# Fitting a minibinder to a dioxygenase beta subunit

A protein surface that mixes greasy side chains with charges and exposed backbone poses a double problem: a binder has to cover the nonpolar parts without leaving polar groups buried and unpaired. The site considered here, on terephthalate 1,2-dioxygenase terminal oxygenase component subunit beta 1 from Burkholderiales, spread that mixture across helices, a strand and loops. Everything said here about structure and binding comes from computational prediction, not measurement.

Target sequence: MEKLRLTPELAFRVETLLAEYVDCIDDERYAEWPAFFDDRCLYKIITRDNHRRKLPIGLMYCDNRNMLRDRITSMKSANVYEPHTYRHALSRTVLSERPDGSIGARTGYIVARIMHDGQTDLFSTGVYEDSIAEVDGRLMFKERVVVIDSTSIDALLVIPL

The starting minibinder had 63 residues and met the target with two helices and the loop between them.

Starting sequence: MTKQELLELFAILLLQVLELVRKHPHESFMSMKEAEENMKHQVRKQGYDTEDFEAVLAEVAAQ

Structure prediction before any mutation:
Amino acid sequence: MEKLRLTPELAFRVETLLAEYVDCIDDERYAEWPAFFDDRCLYKIITRDNHRRKLPIGLMYCDNRNMLRDRITSMKSANVYEPHTYRHALSRTVLSERPDGSIGARTGYIVARIMHDGQTDLFSTGVYEDSIAEVDGRLMFKERVVVIDSTSIDALLVIPL
Amino acid sequence: MTKQELLELFAILLLQVLELVRKHPHESFMSMKEAEENMKHQVRKQGYDTEDFEAVLAEVAAQ
Repeated sequence: MEKLRLTPELAFRVETLLAEYVDCIDDERYAEWPAFFDDRCLYKIITRDNHRRKLPIGLMYCDNRNMLRDRITSMKSANVYEPHTYRHALSRTVLSERPDGSIGARTGYIVARIMHDGQTDLFSTGVYEDSIAEVDGRLMFKERVVVIDSTSIDALLVIPL
Repeated sequence: MTKQELLELFAILLLQVLELVRKHPHESFMSMKEAEENMKHQVRKQGYDTEDFEAVLAEVAAQ
């Protein structure tokens, strides 16, 4: 794996990946979600408090693409009865070169939930802490750590974040 | 952090996740069983025995 250098062209490709990811989820194209990740990856959801304490625990912890596929398989039966719509809004991404040759990306997010009756609420807010690498000419997540802002775990684990 | 302390944190978090899944059975993308297995996966990644975790989980749940 070659070391990625942060150029304007690579930055555009990274931001495109981030946009495509949330578009995929908001369009409910969940079967496409695991393909955003490298085969050997980390997808973790952790509270802000636990993350700041550097605790090695998460609400969800998937460390390979097959575990991500399993989550989507399980999800299809759970969501058939609640037709909510979700909408991500992303902040500007802070990019960095990481020592391991990947690109670090830190992006704030807000997810709105639009309920069946049309009411909209804040479903989740937080930060993505990402490590992105190029695999066979394609950018993929090596890591996506979803740091949720809630001080409780009331956040619903209904969709990929 | 000691083994006992870390296993207690895993147990507390699992019980909170299970309560969330129980309250919203049609909105969760993992079952109660899958949530438990995901937490055990994390325990194993830390190098600990899941039988030890199960014992700690039972103690924490009884409180």

Each variant was made from the best design so far and compared with it. Edited positions always belong to the binder.

## 1. S28→M

The predicted effect of S28→M, in the connecting loop, was neutral. Serine had only grazed target A78 and L157, whereas methionine lay against target L156 and L157. The added nonpolar contact brought no evident benefit, and serine stayed.

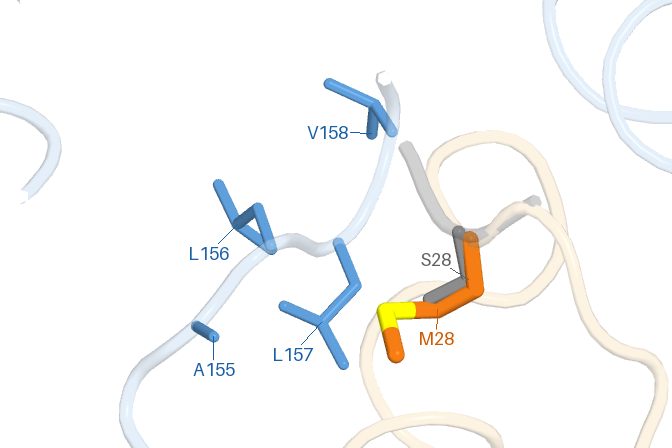
S28→M, with the old side chain in gray, the new one in orange and target A155, L156, L157 and V158 in blue. The close-ups each come from a single predicted structure, whose polar contacts are dashed; the text follows the consensus of the predictions, so the two can differ.

## 2. Q16→R

Q16→R, in the first helix, was neither favored nor disfavored by the calculation. Both side chains made only glancing contact with target I153, and the new positive charge found no acidic partner on the target. The edit was dropped.

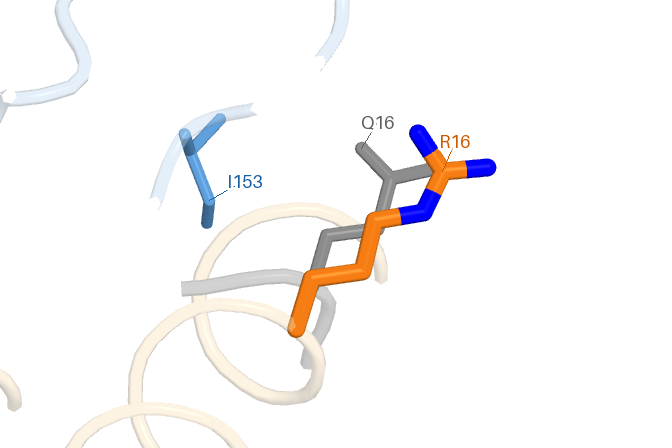
Q16→R beside target I153.

## 3. F29→M

The calculation favored the loop edit F29→M. Phenylalanine had sat among target M60, R71, M75, L157, V158 and I159, with a backbone-to-backbone hydrogen bond to L157. Methionine preserved all of this, also reached target W33 and P160, and formed a hydrogen bond from its own backbone to target R71.

A flexible, unbranched side chain can follow a pocket's contours in ways a rigid ring cannot, which may have let the loop settle into a better hydrogen-bonding position. M29 was carried forward.

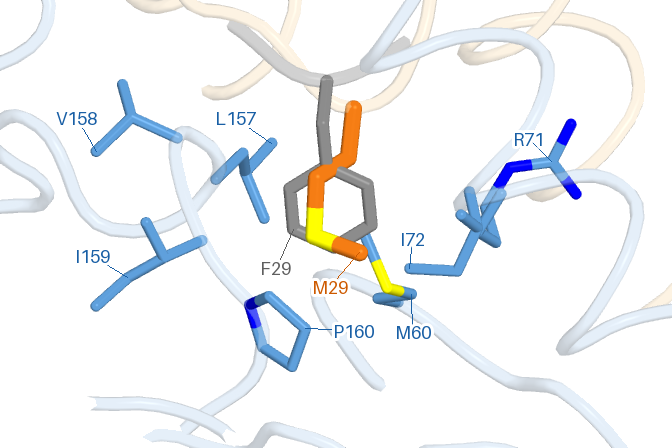
F29→M among target M60, R71, I72, L157, V158, I159 and P160.

## 4. L20→A

L20→A, in the first helix, had a positive predicted effect. Leucine had touched target I153, D154, A155 and L157, while alanine retained only I153 and D154. Lost contacts do not by themselves explain a gain. Possibly leucine crowded this target loop, and a small side chain well suited to a helix fitted more comfortably. A20 joined M29 in the best design so far.

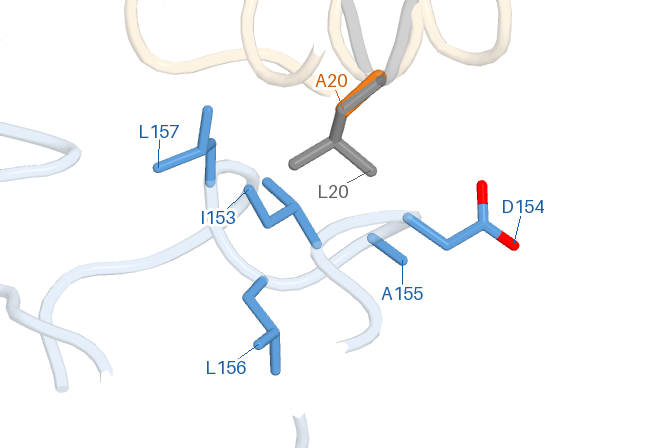
L20→A facing target residues I153 through L157.

## 5. E27→P

The loop edit E27→P was disfavored by the calculation. Glutamate had rested against target V158, but proline met target V80 instead. Among other shifts, binder M29 lost target W33, and binder L6 and L9 lost target I57. Proline restricts the backbone and has no amide hydrogen, so it may have distorted the loop that presented M29. Glutamate was retained.

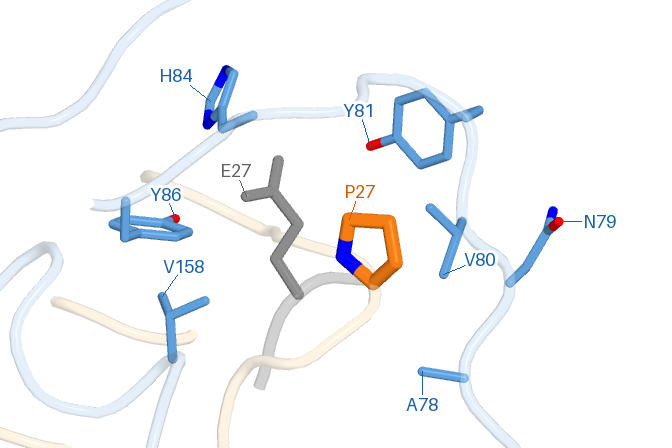
E27→P with nearby target residues, including V80, Y81 and V158.

## 6. F10→M

With F10→M, in the first helix, the prediction was essentially unchanged. Methionine covered target I57 as phenylalanine had, suggesting that this nonpolar contact did not require an aromatic ring. F10 remained.

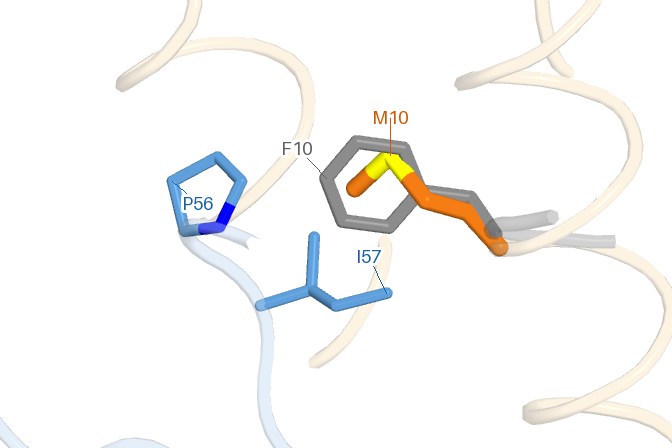
F10→M next to target P56 and I57.

## 7. K45→I

In the second helix, K45→I had a neutral predicted effect. Lysine's salt bridge with target D63 gave way to contact between isoleucine and target Y61. Exposed salt bridges often contribute little because water competes for both charges, so the exchange may have been an even one. It was not adopted.

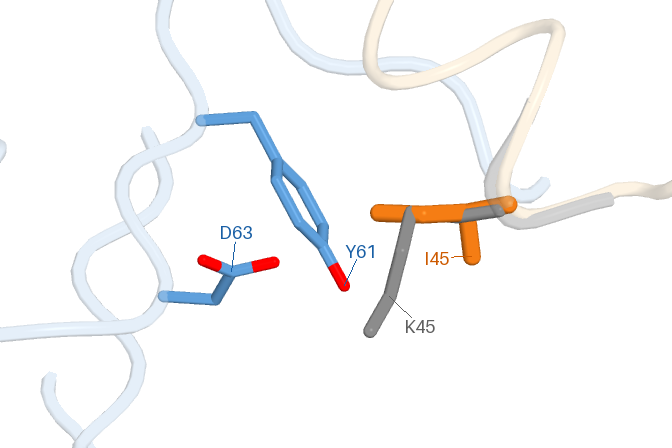
K45→I near target Y61 and D63.

## 8. Q46→E

The calculation was indifferent to Q46→E, also in the second helix. Glutamine and glutamate have nearly the same shape, and each leaned on target P56. The added charge made no new interaction with the target, and Q46 stayed.

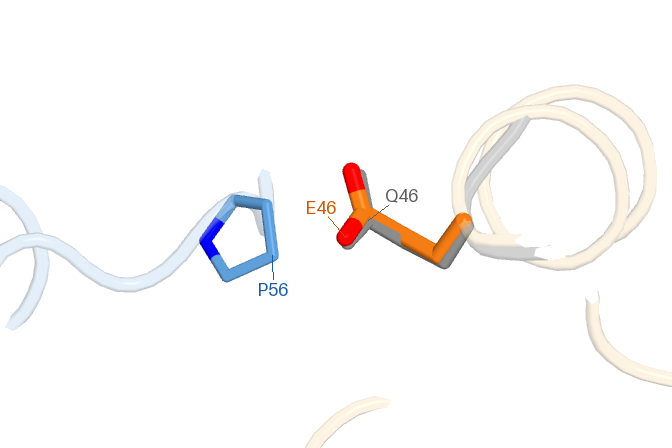
Q46→E alongside target P56.

## 9. E27→N

E27→N was neither favored nor disfavored. Asparagine maintained the loop's contact with target V158, so a negative charge seemed unnecessary here. Binder L6 and L9 lost target I57, just as in the proline variant, making that loss an unlikely sole cause of proline's setback. The design kept E27.

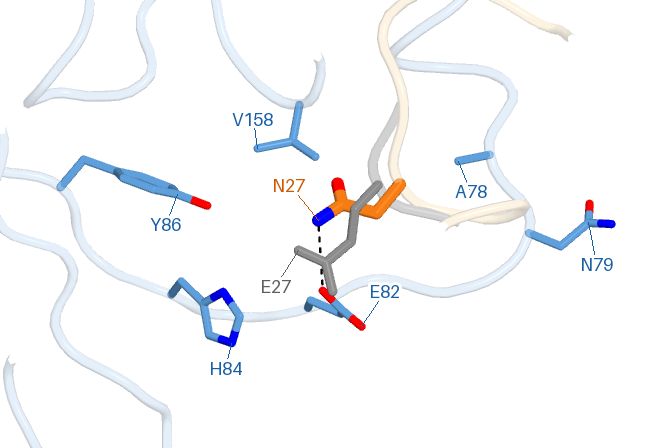
E27→N amid target A78, N79, E82, H84, Y86 and V158.

## 10. L9→A and E34→D

Combining L9→A in the first helix with E34→D in the second gave a neutral predicted effect. Alanine only brushed target L55 and I57, which leucine had covered. Aspartate, though shorter than glutamate, preserved the salt bridge to target R71 and the hydrogen bond to target S74. Either both edits mattered little or their effects canceled, and neither was kept.

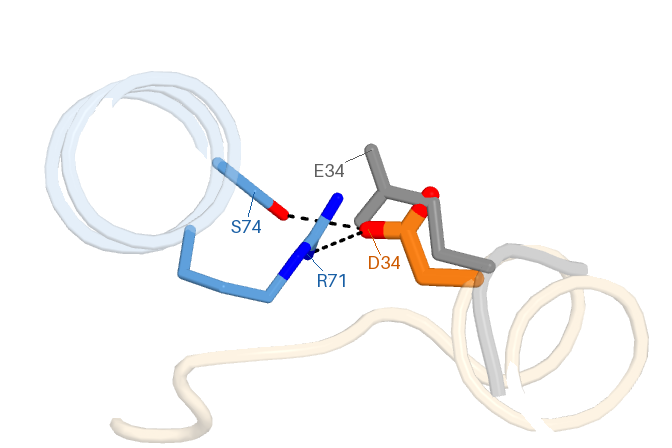
E34→D with target R71 and S74.

## 11. H41→Y

H41→Y, in the second helix, left the prediction about where it was. Like histidine, tyrosine lay against target Y61, D63 and M67 and hydrogen-bonded to D63. Both offer a flat ring with a hydrogen-bond donor, which probably made them interchangeable. Histidine remained.

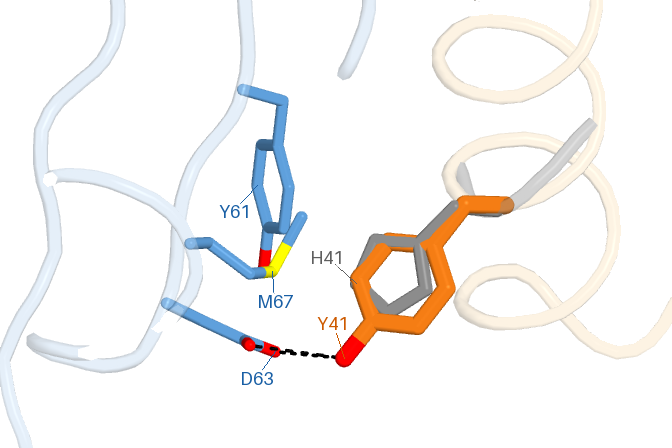
H41→Y against target Y61, D63 and M67.

## 12. L6→F and S28→K

Together, L6→F in the first helix and S28→K in the loop were strongly disfavored by the calculation. Phenylalanine held on to target P56 but lost leucine's contact with I57. Lysine pressed against target M75 and A78, which serine had only skimmed. Binder M1, L9 and V17 also lost their respective contacts with target L55, I57 and L59.

The extra bulk may have displaced the first helix, or lysine's charge may have been poorly accommodated beside nonpolar residues. The cost could not be assigned to either edit, and both were discarded.

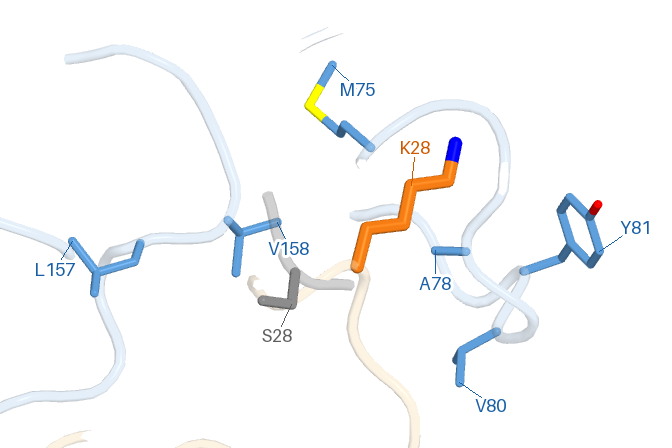
S28→K near target M75, A78, V80, Y81, L157 and V158.

## 13. L13→K and M29→F

The predicted effect was negative when L13→K, in the first helix, accompanied the loop reversal M29→F. Lysine still touched target I57 and L59 but lost G58, and it brought a charge to a nonpolar patch. Phenylalanine reached the same target residues as methionine, this time including W33 and P160, yet lacked the backbone hydrogen bond to target R71.

Methionine's earlier advantage therefore seemed more a matter of fit and backbone geometry than of reach. The reversal could have accounted for this outcome, leaving lysine's share uncertain. Neither edit was retained.

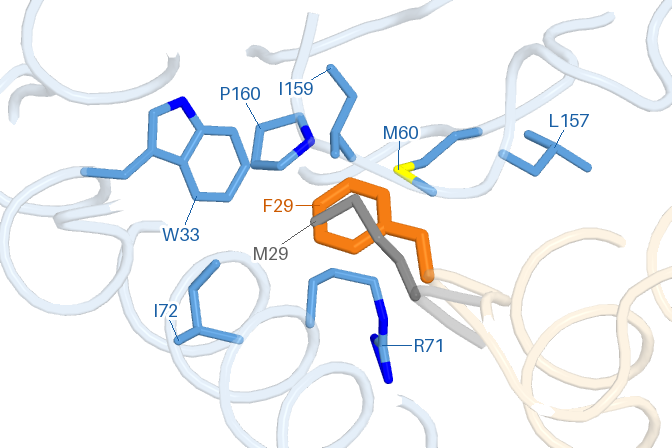
M29→F among target W33, M60, R71, I72, L157, I159 and P160.

## 14. H24→N

H24→N, in the loop, proved neutral in the calculation. Histidine had hydrogen-bonded to target D154 and touched A155, while asparagine bonded to the backbone of D154. One polar link apparently stood in for another, and H24 stayed.

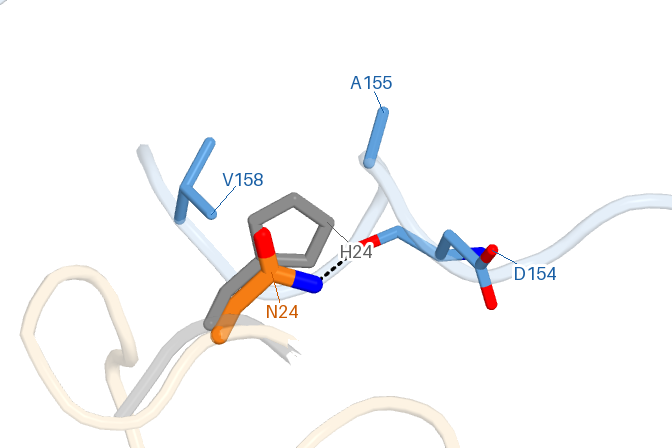
H24→N beside target D154, A155 and V158.

## 15. E34→D

On its own, E34→D had no appreciable predicted effect. Aspartate again paired with target R71 and hydrogen-bonded to target S74, so either length of acidic side chain appeared to serve. This also suggested that L9→A had been roughly neutral in variant 10. Glutamate was kept.

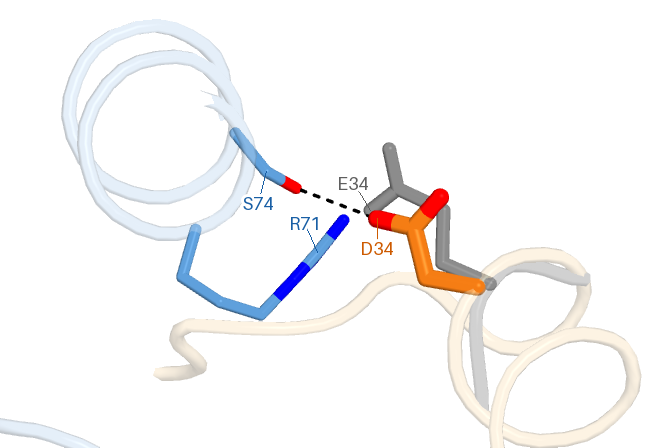
E34→D facing target R71 and S74.

## 16. E34→S and Q46→F

The calculation disfavored the second-helix pair E34→S and Q46→F. Serine hydrogen-bonded to target R71 but gave up the salt bridge and the bond to target S74, and binder M30 lost contact with R71. Phenylalanine kept target P56 and added Y61. Removing the acid was a plausible cause, given that aspartate had been tolerated, but neither edit was tested alone. Both were dropped.

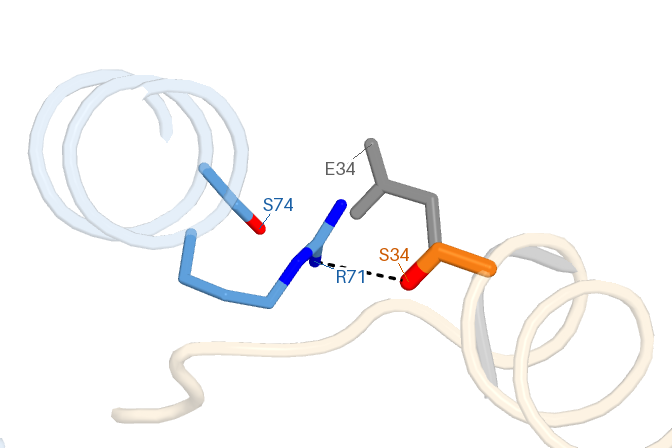
E34→S next to target R71 and S74.

## 17. L9→E and L13→V

L9→E and L13→V, a turn apart in the first helix, together had a positive predicted effect. Glutamate gave up target I57 but stayed against L55 and formed a salt bridge with target R53. Valine retained target I57 and L59 while losing G58. Elsewhere, target I57 lost binder L6 and gained binder M39, and binder H24 formed a hydrogen bond to the backbone of target D154.

Glutamate may have suited the edge of the nonpolar patch, where its carbon stem could meet leucine and its charged tip arginine. The smaller valine may also have let the helices settle differently. Their contributions could not be separated, and both were carried forward.

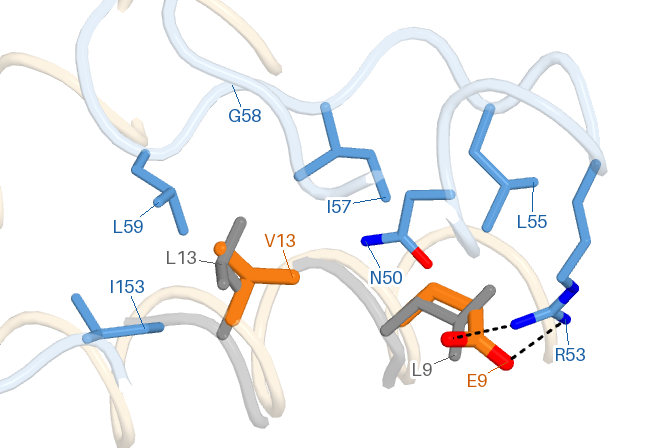
L13→V and L9→E with target N50, R53, L55, I57, G58, L59 and I153.

## The resulting design

Variant 17 was the best overall, carrying L9→E, L13→V, L20→A and F29→M. The calculation favored it over the starting design by a large margin, and its interface was predicted with confidence.

Final sequence: MTKQELLEEFAIVLLQVLEAVRKHPHESMMSMKEAEENMKHQVRKQGYDTEDFEAVLAEVAAQ

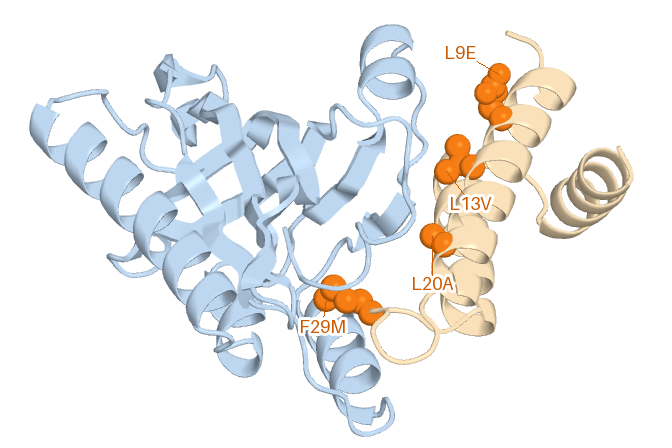
The whole final complex, with the target in pale blue, the binder in pale orange and side chains that differ from the start as orange spheres.

## What this target wants from a binder

The clearest predicted preferences came from single edits. At binder position 29, the calculation favored flexible methionine over phenylalanine in the pocket around target M60, M75 and I159, with the binder backbone bonded to target R71 and L157. At position 20, it favored small alanine over leucine against target I153 and D154.

Along the first helix, the favored design covered target P56, I57 and L59 with nonpolar side chains at positions 6, 10, 13 and 17, and placed an acid at position 9 beside target R53. Binder E9 and V13 were supported only as a pair.

The second helix supplied much of the polar recognition. The predictions accepted either acid at position 34, facing target R71 and S74, and either histidine or tyrosine at 41, facing target D63. Binder N38 and Q42 bonded to the backbone of target Y61 and G58, respectively, although neither was varied.

The predictions argued against proline at 27 and against three combinations: lysine at 13 with phenylalanine at 29, serine at 34 with phenylalanine at 46, and especially phenylalanine at 6 with lysine at 28. Overall, they favored modestly sized nonpolar side chains bordered by matched charges and hydrogen bonds, and gave no reward for added bulk alone.